Biochemist: The target is an isochorismatase family protein from Fusobacterium nucleatum subsp. polymorphum. How does our 72-residue minibinder sit on it?

Target: MQHFSRDEKGLLFKEEDREFQNGFEPLRNEIVFQKNVNSAFIGTGLEKYLKDNSIDTLFIVGVSLPHCVSTTVRMASNLGFDITLIEDATISFEITDYFTGEKLSPEDVHRYNISALNEEFCKVINTEAFLNNY

Starting binder: MKVSKKEMKEILLYLARTAIEMVEKLGDKHPVFLVENNWIDSEDESLSRFAIANGNTEPFKELKKEIEKVYS

Predicted structure:
């Protein structure tokens, strides 16, 4: 099976036969997993793939920071992986403040969620720091 | 939460380009990229997925092509 098959049905096609269940037969130089929960590690075979290939360091980008990204970072840290999170390559959206009903800006959502992850679960850098040091 | 189709396209293209640059810089020195794509502005359930590459930019180049095709 290809890296991620998008035959004539297109990208938004969601079928169980397109899920990489159990992570059993990865494509050659690439792995694509589909997930139904916030963590990329649940039901995907990602942990097994990383361990089988002796990978212990992850660089993570993605959307949305407070949900799928945060959950995956936290779980990867608990599983013993070293994570570097690229904060300006993670995206946060406006949310409603539970207590006031007012909108919390994407910038505030991002700031607080990055700060909660940094040092406790991952090392946070930005793209400029990444490009200058790697 | 609602994000326009156009805004989501721009976000996903930015993430794919950034992931490609990171793989190019890291080469095969063992770090692994994880890109989480989450469809959050859809009335229908959309695919949530991630891609991982180690020394190979093809997973993210293919993702970029798919984004251009679907969000055209």
């Amino acid at each position: 099976m290809q890296h991620f098959s998008r035959d004539e049905k297109g990208l938004l096609f969601k079928e169980e036969d397109r899920e990489f269940q159990n992570g059993f037969e990865p494509l050659r130089n690439e792995i694509v997993f589909q997930k139904n929960v916030n963590s990329a590690f649940i039901g995907t075979g990602l942990e097994k793939y990383l361990k089988d290939n002796s990978i212990d360091t992850l660089f993570i980008v993605g959307v949305s920071l407070p949900h799928c990204v945060s959950t995956t970072v936290r779980m990867a840290s608990n599983l013993g992986f070293d994570i570097t999170l690229i904060e300006d390559a993670t995206i946060s959206f406006e949310i409603t403040d539970y207590f006031t009903g007012e909108k919390l800006s994407p910038e505030d959502v991002h700031r607080y969620n990055i700060s909660a992850l940094n040092e406790e679960f991952c090392k946070v850098i930005n793209t400029e720091a990444f490009l200058n040091n790697y | 939460m609602k994000v326009s189709k156009k805004e989501m396209k721009e976000i996903l293209l930015y993430l794919a380009r950034t992931a490609i640059e990171m793989v190019e810089k890291l080469g095969d020195k063992h770090p692994v990229f994880l890109v989480e794509n989450n469809w959050i502005d859809s009335e229908d359930e959309s695919l949530s997925r991630f891609a991982i590459a180690n020394g190979n930019t093809e997973p993210f180049k293919e993702l970029k092509k798919e984004i251009e095709k679907v969000y055209s």

Structural biologist: Its first helix lays M8, I11, L15, M22 and L26 along a largely hydrophobic target surface running from F93 past V63 to F130. Its second strand makes backbone hydrogen bonds to the target's I31 and F33. All structures and effects on binding here are computed, not measured.

Biochemist: What does R49K do in that second strand?

Structural biologist: Computed binding goes down. Arginine packs against the target's F4, while lysine only grazes V32, F33 and Q34, and the binder shifts. The charge is unchanged, so arginine's broad, flat tip may be what matters.

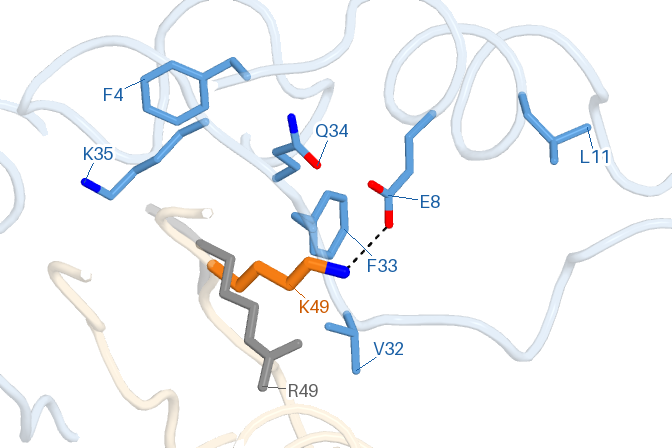
R49K near target F4 and V32, with the old side chain gray, the new one orange and target residues blue. In every panel, a dashed line is a polar contact in that particular model; the text follows the consensus of the predictions, so the two can differ.

Biochemist: And P59G, in the second helix?

Structural biologist: Computed binding drops sharply. Proline has no stable target contact, and glycine merely brushes the target's V32. The pose moves, perhaps because the helix loses proline's rigidity.

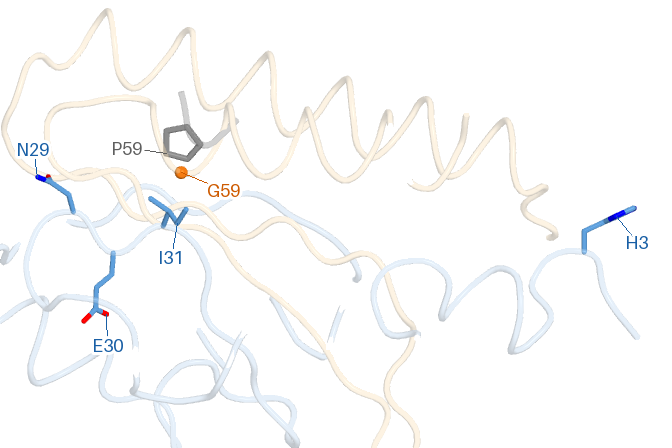
P59G with target N29, E30 and I31.

Biochemist: What about P59Q?

Structural biologist: That also sends computed binding far down, and the binder cannot be placed reliably. Since glycine and glutamine both do poorly, I suspect proline helps shape the binder.

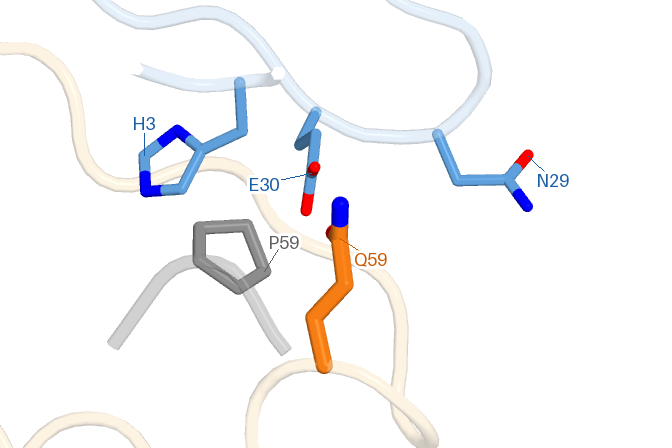
P59Q laid onto the earlier pose, near target H3, N29 and E30.

Biochemist: How does F33N fare in the first strand?

Structural biologist: It lowers computed binding. Both side chains scarcely reach the target's F59, so direct contacts explain little. Replacing a hydrophobic ring with a polar amide may unsettle the binder, which shifts.

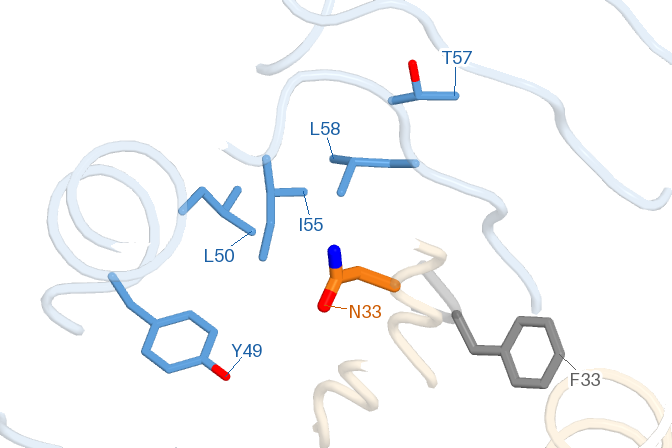
F33N near target I55, T57 and L58, with the old binder laid onto the new pose.

Biochemist: What happens with L15F in the first helix?

Structural biologist: Computed binding falls. Leucine fits against the target's G62, V63, A89 and I91; phenylalanine trades G62 for T90. The binder's Y14 also loses its hydrogen bond to the target's D88 backbone, suggesting that the larger ring displaces the helix.

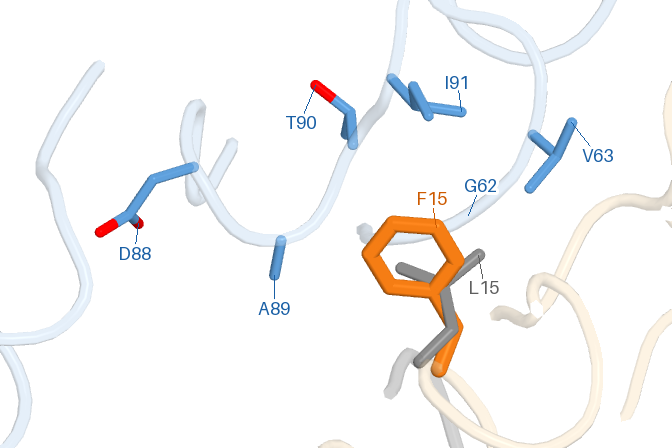
L15F among target G62, V63, A89, T90 and I91.

Biochemist: And E62Y, in the second helix?

Structural biologist: Down goes computed binding. Glutamate has no lasting contact, and tyrosine only skims the target's V32. In the altered pose, the binder's M22 leaves the target's F59 and V61, which may outweigh new contacts elsewhere.

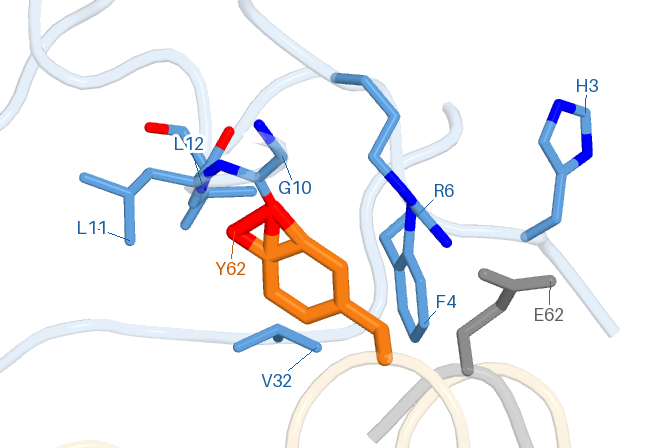
E62Y near target F4, L11 and V32.

Biochemist: What about E66Y, a turn further along?

Structural biologist: The fall in computed binding is steep. Glutamate lightly touches the target's F4 and L11, whereas tyrosine finds no steady partner. Again the binder moves and its M22 comes off the target's F59 and V61.

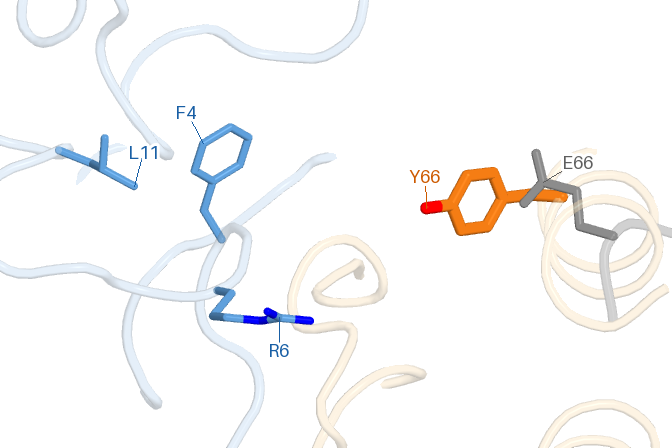
E66Y near target F4, R6 and L11.

Biochemist: What does P31A do in the first strand?

Structural biologist: Computed binding goes up, and this design becomes the parent sequence. Proline hardly meets the target's T57 and F59, but alanine forms backbone hydrogen bonds with both. It has the backbone NH that proline lacks, which probably lets the strands pair. As the pose adjusts, the binder's F33 gains packing on the target's F41, and its W39 on V63 and F93.

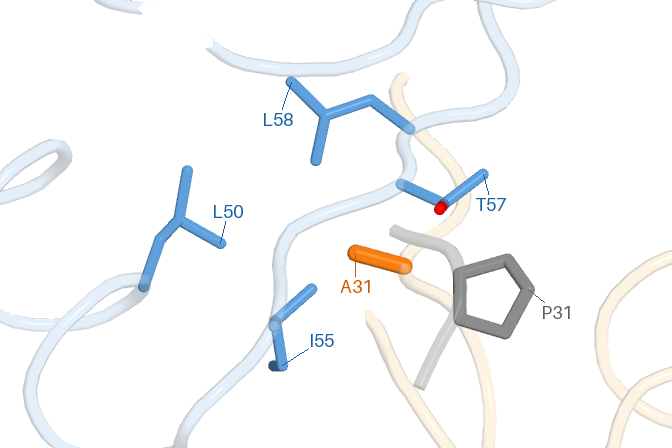
P31A near target I55, T57 and L58, with the old binder laid onto the new pose.

Biochemist: And I52A, in the second strand?

Structural biologist: It brings computed binding down a long way. Isoleucine packs on the target's L46 and L50, while alanine just grazes I31 and Y49. A methyl group seems too small for this hydrophobic patch, and the binder shifts.

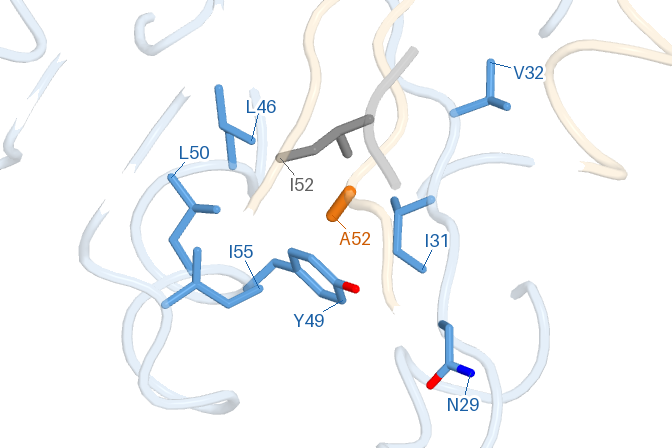
I52A with target I31, L46, Y49 and L50.

Biochemist: How about W39Y, in the loop after the first strand?

Structural biologist: Computed binding rises, so the parent sequence now carries P31A/W39Y. Both rings pack on the target's V63 and F93. The binder's N37 gains a hydrogen bond to the target's C68 backbone, and its K2 replaces M1 against F93. The smaller ring may let the loop settle better.

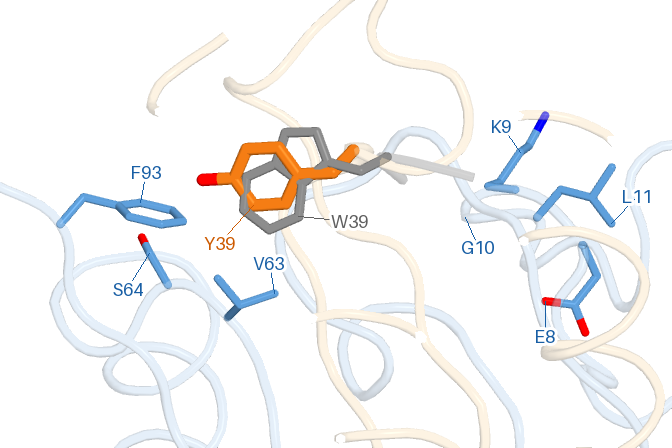
W39Y beside target V63, S64 and F93.

Biochemist: What comes of V35L in the first strand?

Structural biologist: Computed binding goes down heavily. Backbone bonds to the target's V61 and V63 survive, but side-chain packing moves from C68 and V69 to I60, V69 and T72, and the pose changes. Valine, shorter and well suited to strands, probably fits this space better.

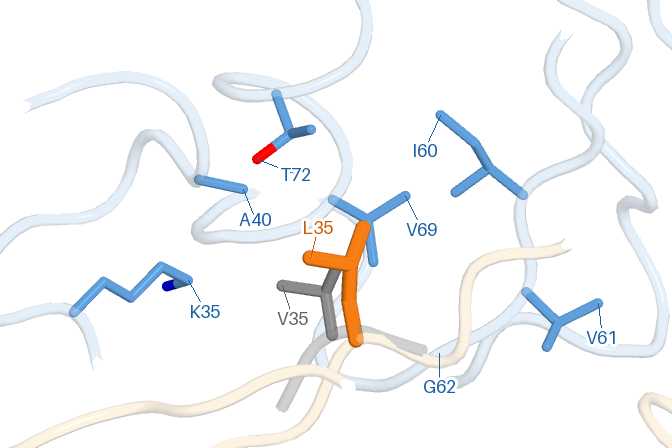
V35L among target I60, V61, V69 and T72.

Biochemist: And N37E, in the following loop?

Structural biologist: This design has lower computed binding. Glutamate keeps asparagine's backbone pairing with the target's V63 and its hydrogen bonds to the S64 and C68 backbones, even adding a bond to S64 and packing on H67. Those contacts don't explain the decline, though burying a charge could be costly.

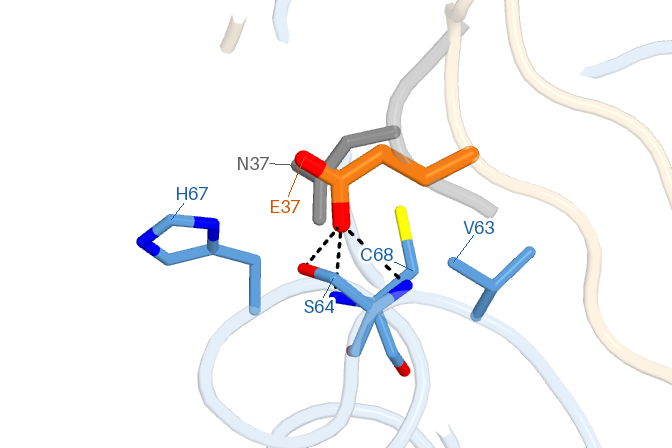
N37E with target V63, S64, H67 and C68.

Biochemist: Back in the first helix, what does M8F do?

Structural biologist: Computed binding plunges. Methionine rests on the target's F93, and phenylalanine reaches V63 as well. However, the binder's N37 loses its bond to the target's C68 backbone. A rigid ring may crowd a spot that flexible methionine accommodates.

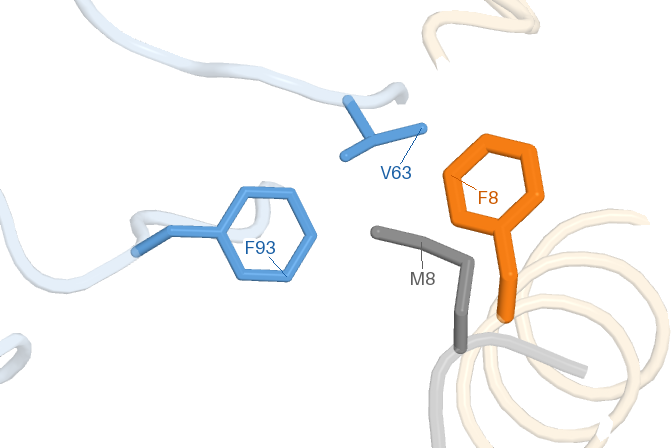
M8F beside target V63 and F93.

Biochemist: And L26H, at that helix's other end?

Structural biologist: It takes computed binding far down. Leucine packs on the target's F59, F130 and Y134; histidine loses F59. The binder shifts, and its A31 unpairs from the target's T57. This aromatic cluster appears to prefer a nonpolar partner.

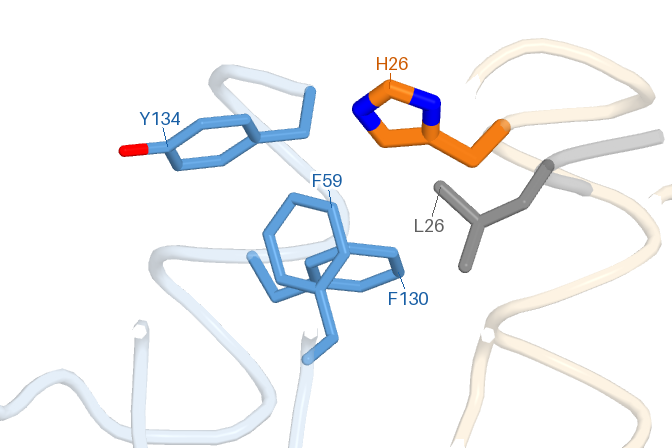
L26H against target F59, F130 and Y134.

Biochemist: What about G55W, in the loop before the second helix?

Structural biologist: There is a large drop in computed binding. Glycine makes no steady target contact, and the tryptophan design has no dependable pose to interpret. The loop may need glycine's small size or backbone freedom.

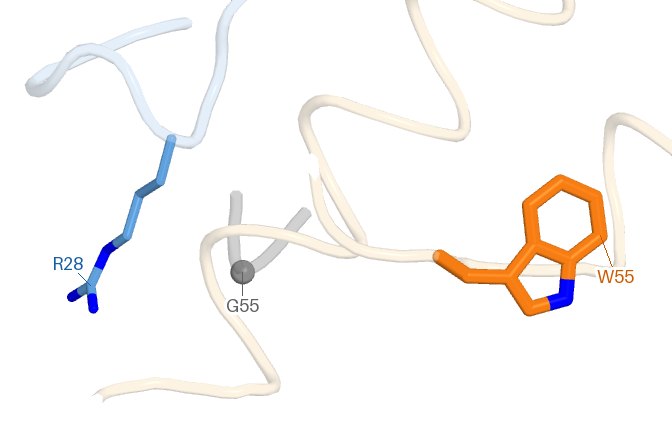
G55W laid onto the earlier pose, near target R28.

Biochemist: How does E66L fare in the second helix?

Structural biologist: Computed binding sinks markedly. Glutamate now lies near the target's similarly charged E16, and leucine removes that pairing but makes no stable contact. In the shifted pose, the binder's N37 loses its bonds to the target's S64 and C68. Given the tyrosine result too, this position may favor a charged, water-loving side chain.

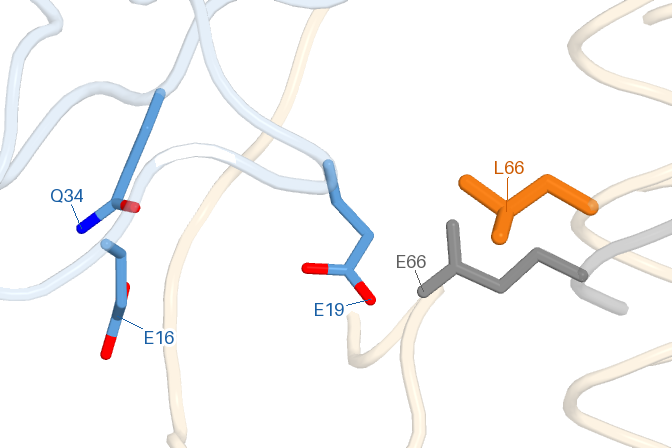
E66L near target E16, E19 and Q34.

Biochemist: What happens with N37K?

Structural biologist: Computed binding goes down steeply. Lysine retains the backbone pairing with the target's V63 but loses asparagine's hydrogen bonds to S64 and C68, along with its packing on C68. As glutamate also does worse, a short, neutral amide seems to suit this site.

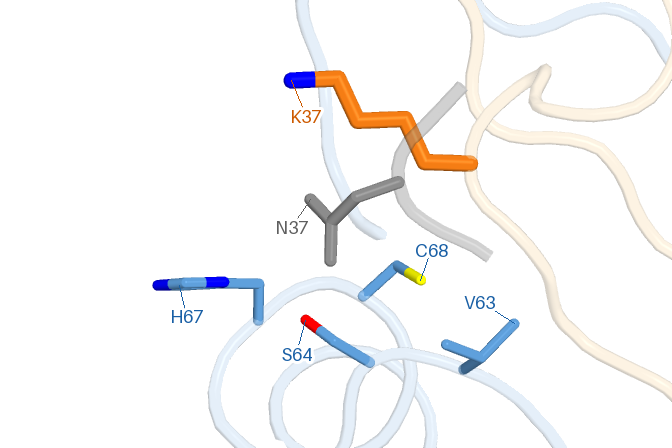
N37K with target V63, S64, H67 and C68.

Biochemist: And E36R, next door in the first strand?

Structural biologist: It cuts computed binding substantially. Glutamate only brushes the target's V63 and C68, as does arginine, which also nears the target's K35. Repulsion there is possible but uncertain. The binder moves, its M8 leaving the target's F93 and its Y39 leaving V63.

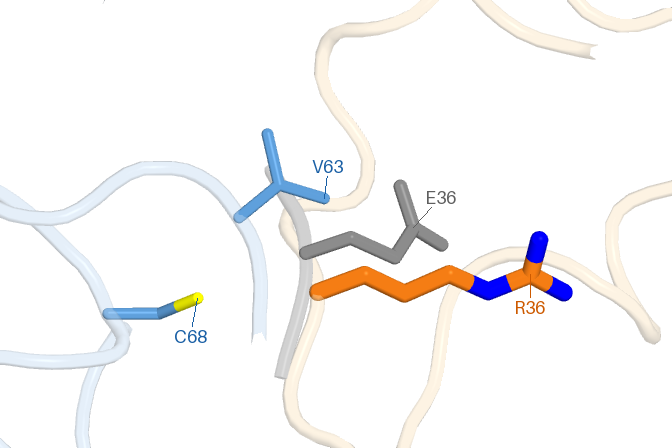
E36R near target V63 and C68.

Biochemist: Which design comes out best overall?

Structural biologist: P31A/W39Y. Its computed binding is far above the starting design's, and its interface is predicted with confidence.

Final binder: MKVSKKEMKEILLYLARTAIEMVEKLGDKHAVFLVENNYIDSEDESLSRFAIANGNTEPFKELKKEIEKVYS

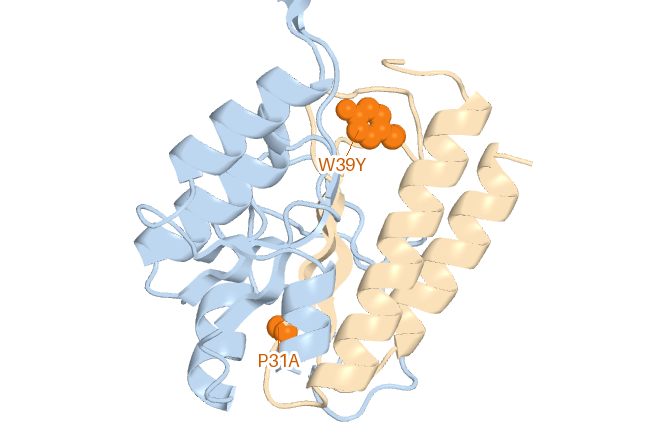
The final complex, with the target pale blue, the binder pale orange and the changed side chains as orange spheres.

Biochemist: So what does this target want from a binder?

Structural biologist: The predictions favor a paired strand flanked by well-fitted hydrophobic packing. The binder's A31, F33, V35 and N37 hydrogen-bond along the target's backbone from T57 to V63. That favors a free backbone NH at binder position 31, a hydrophobic ring at 33, compact valine at 35, and a neutral amide at 37 to reach the target's S64 and C68.

Around that strand, the binder's flexible M8 and aromatic Y39 cover the target's F93, its L15 fits against V63 and A89, and its M22 and L26 meet F59 and F130. On the other side, the binder's I52 supplies nonpolar bulk against the target's L50.

The predictions argue against enlarging binder positions 8, 15 and 35, shrinking 52, making 26 polar or putting a charge at 37. They also favor keeping the binder's E36, G55, P59 and E66, whose replacements sharply lower computed binding despite how little these residues touch the target.